# Side chains at a minibinder interface with a YbaK domain protein

Target sequence: MPIAIHSQNNKDIKLIKDKFGLLDIKSEFVIINDKDKFPAFCTSLILTGPVPENFTIPICVNDAIRMKKKILGVESGLISIIDSFSNLPAQKKYFEGDNSSFITLGSKLATIIGGAGPLKTQYSFNWEIPMNFIPDDFMASAFNTGNGCIEAVESKGLNEILGVIWPIFSSVKYPSGFENILSWISA

Starting binder sequence: FDSHEEFKQAILDRLFELIDENGEDADDYREELRSRFFNDDWFDPRDYGKEDVERHASFQLIFVLN

Backbone model:
């Protein structure tokens, strides 16, 4: 099942493929850039990479949404999902201290990773998304407990769109169960 | 908190109070939500106090009501 990958950092592509390889997930990958439309033969889209200074939403996002493809947004990809369904821009802010998160019970995210509840990570990111930025067709799957900002969103109903703030592709380690996100986008 | 189960139960108890205060039936959620807590390797309950219970229950309520 071919997966299209758009990354804001081309150096991450090898790391992404290696993480799928470590899980023995044998997917074909199609690397696309900012000007590429979503390849219709691909079953899913990964949007990832750090938030650049001059961020714009990749063209492929609207194509994948219209084609009802499975979409995973990671880091900047979370912003791409939110901004594609909303007209409120994400607010940049340096994140300080330990990351204290809460993954909601009953969410699609919780089902994918096999659990919910409190979570401490050592992730860092330099932006935050206030709760009022959640589009109507989405629900917040995770929150930062210190400031109430969104750390994950998921589509309502039968759509298969998941966005997370956590750098799951570029981080060396991640909480147990988070590897299931890679299985989910490949299925 | 002294244990994972004590902290998780405190969150659920507070959540069900909040659900009741919002006019919803908490019994529909009770068994399903308790079974959804994940592997205790994610957190140390000694890092969390009563203020964390209120915050976590409030965020879960937002998800429930949407």
């Amino acid at each position: 099942m071919p997966i299209a990958i758009h990354s804001q950092n081309n150096k991450d592509i090898k790391l992404i493929k290696d993480k799928f390889g470590l899980l023995d997930i044998k997917s074909e990958f199609v690397i696309i850039n900012d000007k590429d439309k979503f390849p219709a033969f691909c079953t899913s889209l990964i949007l990832t990479g750090p938030v650049p200074e001059n961020f714009t939403i990749p063209i492929c996002v609207n194509d994948a949404i219209r084609m009802k493809k499975k979409i995973l947004g990671v880091e900047s990809g979370l912003i791409s999902i939110i901004d594609s369904f909303s007209n409120l821009p994400a607010q940049k802010k340096y994140f300080e201290g330990d990351n204290s998160s809460f993954i909601t019970l009953g969410s699609k995210l919780a089902t994918i990773i096999g659990g919910a509840g409190p979570l401490k990570t050592q992730y860092s990111f330099n932006w935050e998304i206030p709760m009022n930025f959640i589009p109507d067709d989405f629900m917040a799957s995770a929150f930062n407990t210190g400031n109430g900002c969104i750390e994950a969103v998921e589509s309502k109903g039968l759509n298969e769109i998941l966005g997370v703030i956590w750098p799951i592709f570029s981080s060396v380690k991640y909480p147990s169960g988070f590897e299931n996100i890679l299985s989910w986008i490949s299925a | 908190f002294d244990s994972h189960e004590e902290f998780k139960q405190a969150i659920l108890d507070r959540l069900f109070e909040l659900i009741d205060e919002n006019g919803e039936d908490a019994d529909d959620y009770r068994e399903e939500l308790r079974s959804r807590f994940f592997n205790d390797d994610w957190f140390d309950p000694r890092d969390y106090g009563k203020e964390d219970v209120e915050r976590h229950a409030s965020f879960q309520l937002i998800f429930v009501l949407n």

The target is a YbaK/aminoacyl-tRNA synthetase-associated domain-containing protein from the Terrabacteria group. The site includes its strand residues F102 and P118, loops around L105, A116 and T145, and the nonpolar M131 and F143. The 66-residue binder meets it mainly through helix 3 and the preceding loop. Residues numbered 100 or higher belong to the target, and all others named here belong to the binder.

Every structure and binding outcome is a prediction from a modelled interface, not a measurement. Each trial alters the template, meaning the best design so far, and is compared with it.

## The binder's loop and helix 3

Trial 1, F38->N, is predicted to impair binding severely. In the template, F38 lies against target A116, whereas the variant cannot be placed reliably. A small polar amide probably substitutes poorly for a nonpolar ring here. The starting design remains the template.

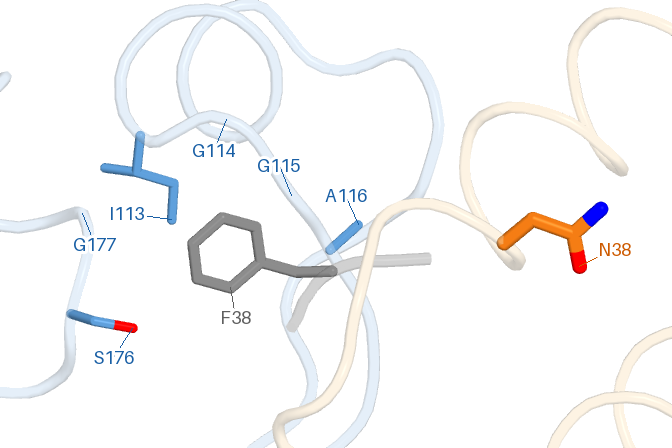
F38->N laid onto the earlier pose near target G115 and A116, with the old side chain gray, the new one orange and target residues blue. Only one of the repeated predictions is pictured each time, with dashes for its possible hydrogen bonds; the text goes by what most predictions agree on, which may be fewer bonds.

Trial 2 makes E51->D, and the modelled interaction gets much weaker, again with no reliable pose. E51 has no persistent target contact, so the contacts cannot explain this. Aspartate suits helices less well than glutamate and may unsettle helix 3. The change is dropped.

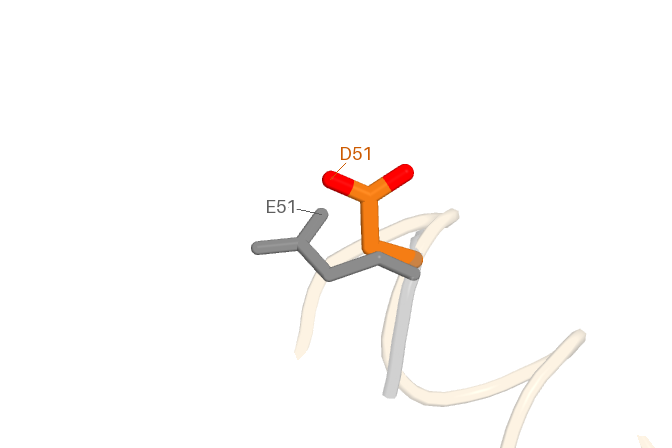
E51->D, with no target residue close enough to be drawn.

In trial 3, Q60->K is computed to be highly unfavorable. Q60 touches target F102, T104 and L105 and hydrogen bonds to the L105 backbone. The lysine variant finds no convincing pose, suggesting that a longer, charged side chain fits badly. Q60 stays.

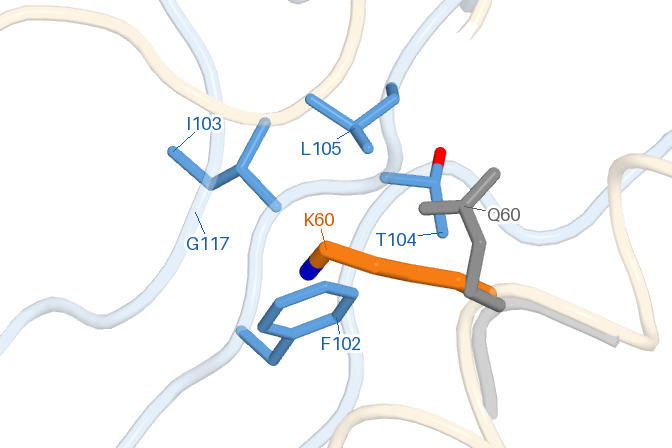
Q60->K laid onto the earlier pose, beside target F102, T104 and L105.

## Around target G106, A116 and M131

Trial 4, R36->N, is predicted to boost binding greatly. Both residues rest against target L105, but asparagine adds a hydrogen bond to the G106 backbone. Its short amide seems well placed to reach the main chain, which glycine leaves accessible. Elsewhere, F59 gains contact with target F102, and D47 loses its salt bridge to target K120. This variant becomes the template.

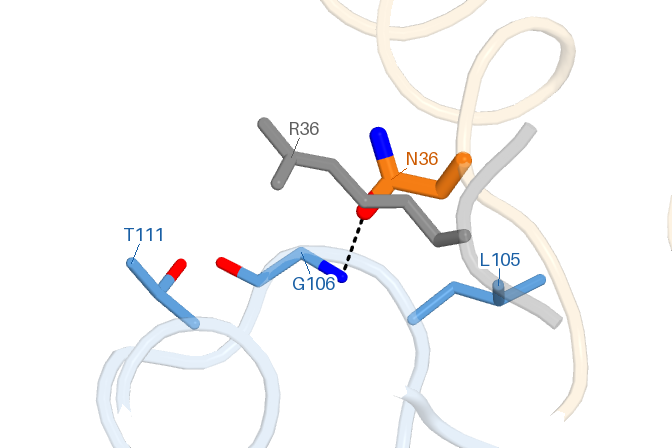
R36->N beside target L105, G106 and T111.

With F63->V in trial 5, the modelled interaction gets weaker. Phenylalanine reaches target T104, G106, S107 and M139, while valine keeps T104 and otherwise meets M131 and F143. The loop also loses the backbone hydrogen bond from N39 to target A116 and the contact of Y48 with P118. In this setting the new packing apparently fails to cover those losses, and F63 is retained.

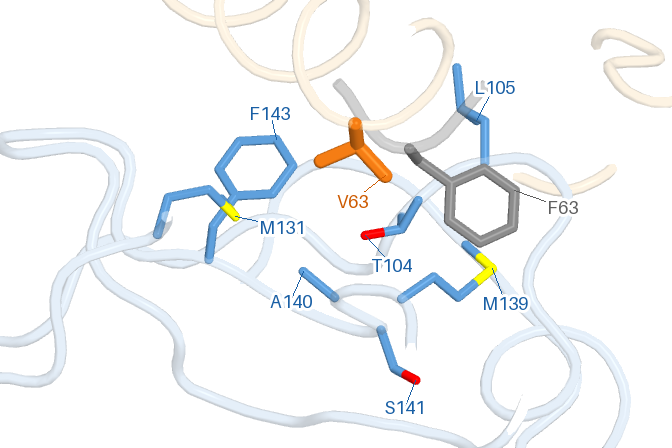
F63->V among target T104, M131, M139 and F143.

Trial 6 combines E32->R, F37->P and F63->V, and is predicted to improve binding. R32 reaches target G106, where E32 had no lasting contact. P37 preserves the backbone hydrogen bond to A116 and may stiffen the loop, while N36 trades L105 for A110 and A116. V63 packs as in trial 5. Since valine alone was unfavorable, the gain probably depends on one or both of its companions. All three changes enter the template.

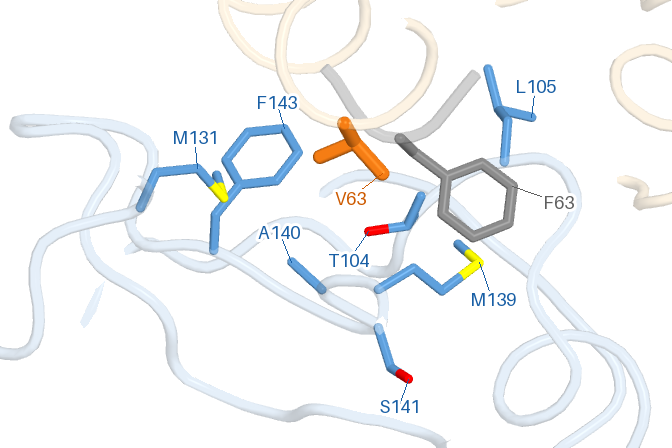
F63->V, one of the changes in this trial, near target T104, M131 and F143.

Trial 7 brings together K8->A, F38->V and N66->D, which are predicted to diminish binding sharply. F38 now spans target F102, L105, A116, G117 and P118, but valine only grazes A116. A8 loses a marginal touch on L105, and D66 keeps the backbone hydrogen bond to K156. The missing ring is a plausible cause, though it is not isolated here. None of these changes is kept.

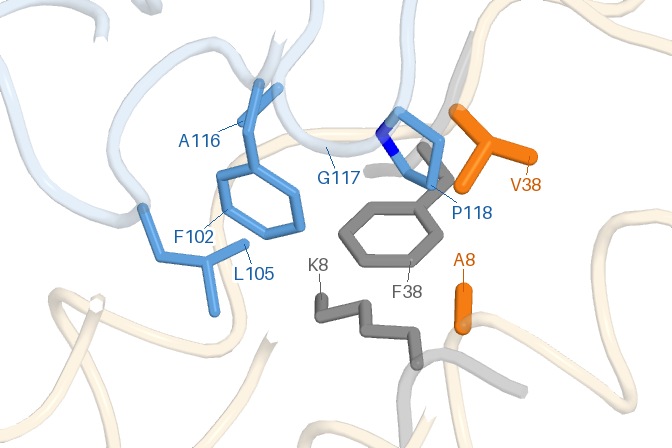
F38->V and K8->A with target F102, L105, A116 and P118.

In trial 8, R32->N, L33->V and N39->H together make the modelled interaction far weaker. N32 scarcely reaches target G106, while V33 still meets L105. H39 keeps the backbone bond to A116 and adds contact with G115, but D41 loses its hydrogen bond to S176. The shorter side chains may cover the target loop less well, although no single change can be blamed. The template stands.

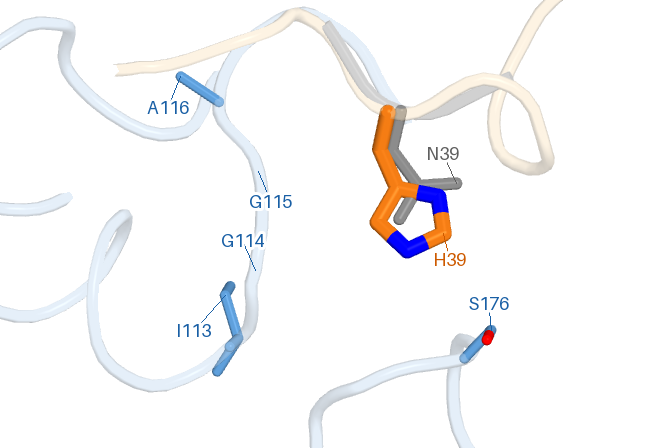
N39->H beside target G114, G115, A116 and S176.

## The surface around target F102 and F143

Trial 9, Q60->R, is predicted to impair binding strongly. Arginine holds no stable target contact, giving up both the packing on L105 and the hydrogen bond to its backbone. The bond from N39 to target A116 also disappears. As with lysine, a long cationic side chain seems a poor fit, and Q60 remains.

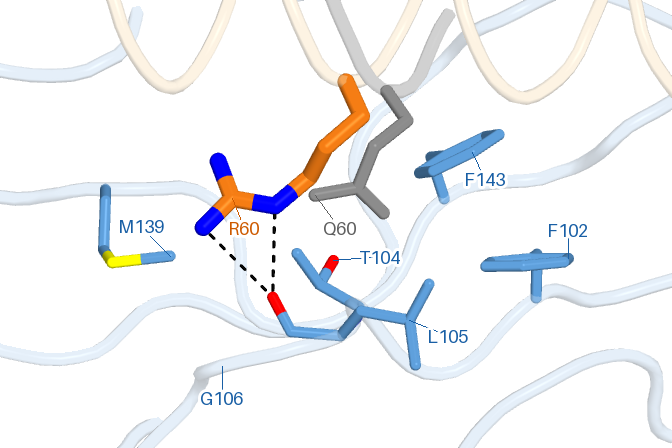
Q60->R near target F102, T104 and L105.

The change in trial 10, H56->L, is computed to be favorable. Both side chains contact target F102 and T145, so the gain may come from chemistry: leucine can cover the F102 ring without burying polar nitrogens. The gain comes despite D41 losing its bond to target S176 and W42 its contact with F178. L56 joins the template.

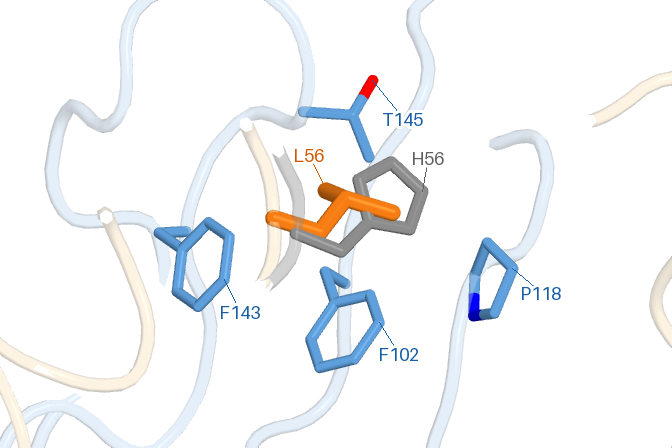
H56->L with target F102, P118, F143 and T145.

Trial 11 applies F38->L, L56->M and Q60->K, and the modelled interaction weakens greatly. Of the broad patch under F38, leucine retains only target A116. M56 adds P118, and K60 hydrogen bonds to both T104 and the L105 backbone. The added contacts do not rescue the combination, whose losses could stem from more than one position. It is discarded.

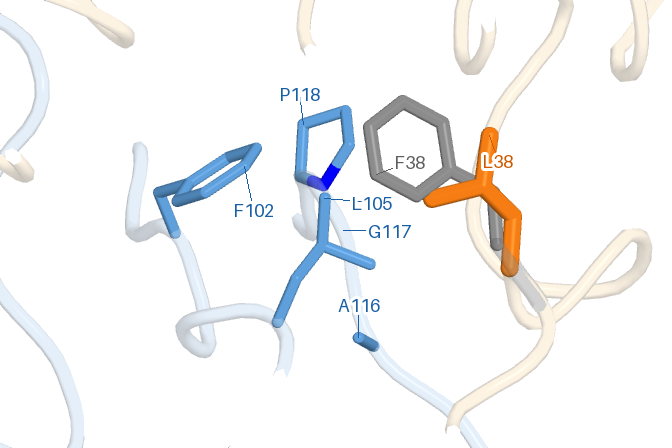
F38->L beside target F102, L105, A116 and P118.

In trial 12, N36->Y, Y48->A and V63->F are predicted to diminish binding by a wide margin. Y36 spreads over target A110, T111, G114 and G115 but lacks the hydrogen bond to G106. A48 no longer reaches P118, and F63 trades T104 for A140. Losing the hydrogen bond may matter, but the three effects cannot be separated. The template is unchanged.

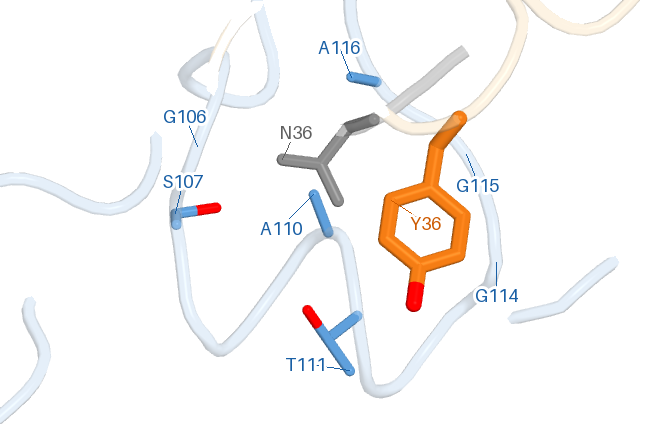
N36->Y near target G106, A110, T111 and G115.

Trial 13, F38->H, is computed to be very unfavorable. Histidine leaves the patch formed by target F102, L105 and A116 through P118, and merely brushes G114 and G115. R32 also loses G106. An aromatic ring alone seems insufficient: taken with the other substitutions, this points to a need for one that is large and nonpolar. F38 stays.

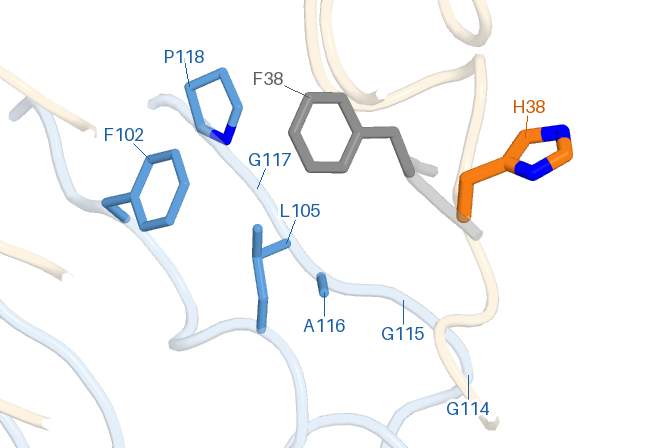
F38->H with target F102, L105 and G114 through P118.

Trial 14 makes F59->L, which is predicted to impair binding heavily. F59 lies against target F143 and the loop of G146, N147 and G148, while the variant has no dependable pose. A flat ring probably covers this glycine-rich surface better than branched leucine can. F59 is kept.

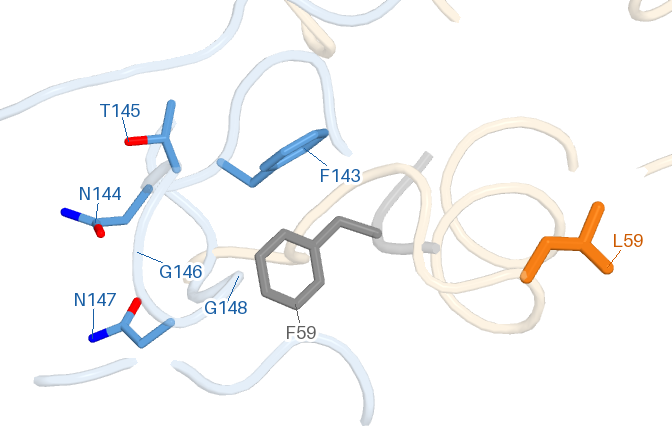
F59->L laid onto the earlier pose, beside target F143 through G148.

With Q60->Y in trial 15, the modelled interaction becomes much weaker. Tyrosine keeps the contacts with target T104 and L105, including the backbone hydrogen bond, and adds F102 and F143, so its own contacts do not explain the result. Neighboring V63 loses T104, which may reflect crowding. Like lysine and arginine, tyrosine is longer than glutamine, and Q60 again remains.

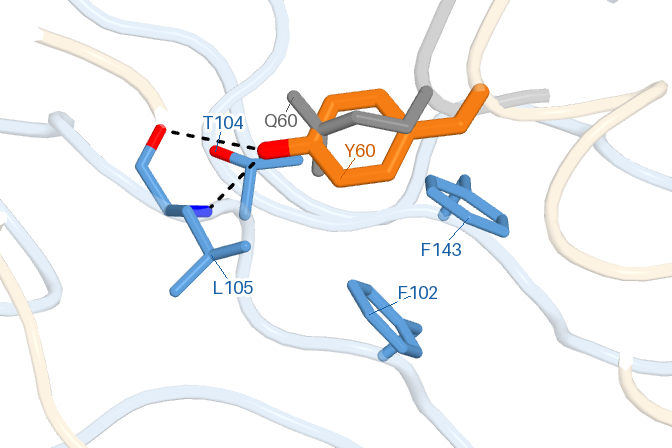
Q60->Y among target F102, T104, L105 and F143.

## Contacts with target P118, G106 and T145

Trial 16, Y48->R, leaves predicted binding about the same. Arginine rests on target P118 as tyrosine does, perhaps using the nonpolar part of its side chain in place of the ring. The template keeps Y48.

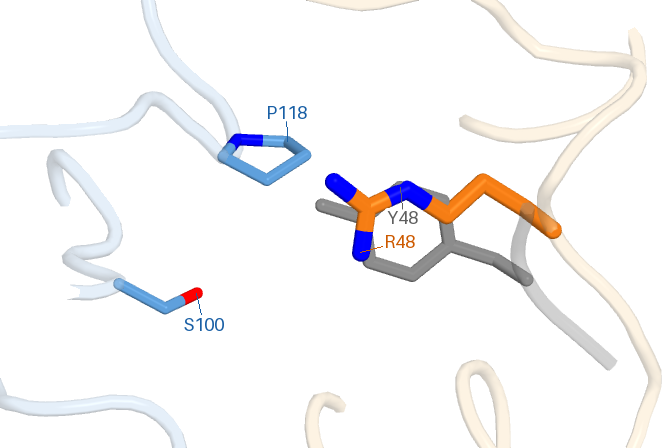
Y48->R near target S100 and P118.

Trial 17 makes R32->E, restoring the starting residue, and is predicted to diminish binding greatly. Glutamate still touches target G106, but I62 and V63 both lose M131. The charge reversal may shift how the binder sits, although no salt bridge accounts for it. This single change supports a role for R32 in the gain of trial 6, and R32 stays.

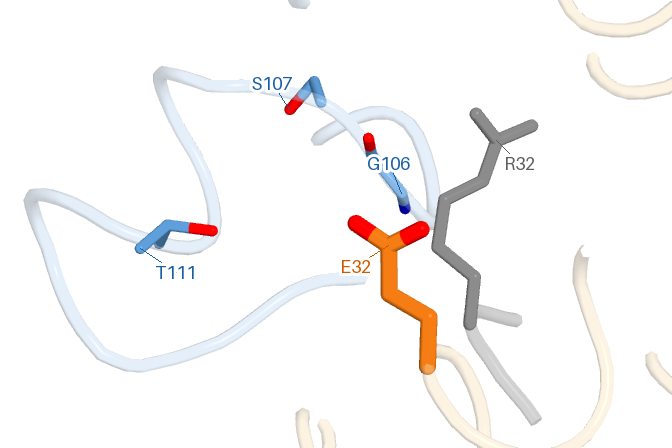
R32->E near target G106, S107 and T111, with the old binder laid onto the new pose.

In trial 18, R55->N is computed to be essentially neutral. Either residue hydrogen bonds to the backbone of target T145, suggesting that this contact needs neither arginine's length nor its charge. The template keeps R55.

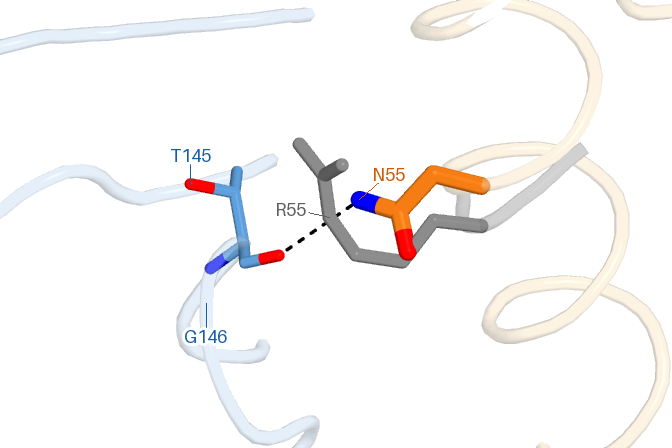
R55->N beside target T145 and G146.

## The whole interface

The best design is the template from trial 10, carrying E32->R, R36->N, F37->P, H56->L and F63->V. It has a confidently modelled interface and is predicted to bind far more strongly than the starting design.

Final binder sequence: FDSHEEFKQAILDRLFELIDENGEDADDYRERLRSNPFNDDWFDPRDYGKEDVERLASFQLIVVLN

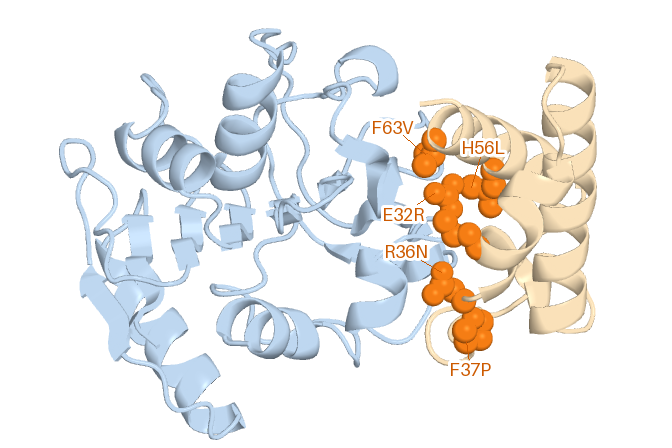
The final complex, with the target pale blue, the binder pale orange and side chains that differ from the start as orange spheres.

The predictions favor phenylalanine at binder position 38, over the target patch of F102, L105 and A116 through P118, and at 59, against F143 and the G146 to G148 loop. Nonpolar leucine at 56 suits target F102. W42 also packs broadly, from target I103 to L119, though it is never varied.

For polar contacts, the predictions favor neutral amides that reach the target's backbone: N36 to G106 and Q60 to L105. They prefer arginine to glutamate at 32. P37 and V63 are supported only in combination with R32, while positions 48 and 55 tolerate arginine and asparagine, respectively.

The changes to avoid, by these predictions, are smaller or more polar residues at 38, leucine at 59, longer or bulkier residues at 60, a negative charge at 32, and aspartate at 51, even though that position makes no steady contact with the target.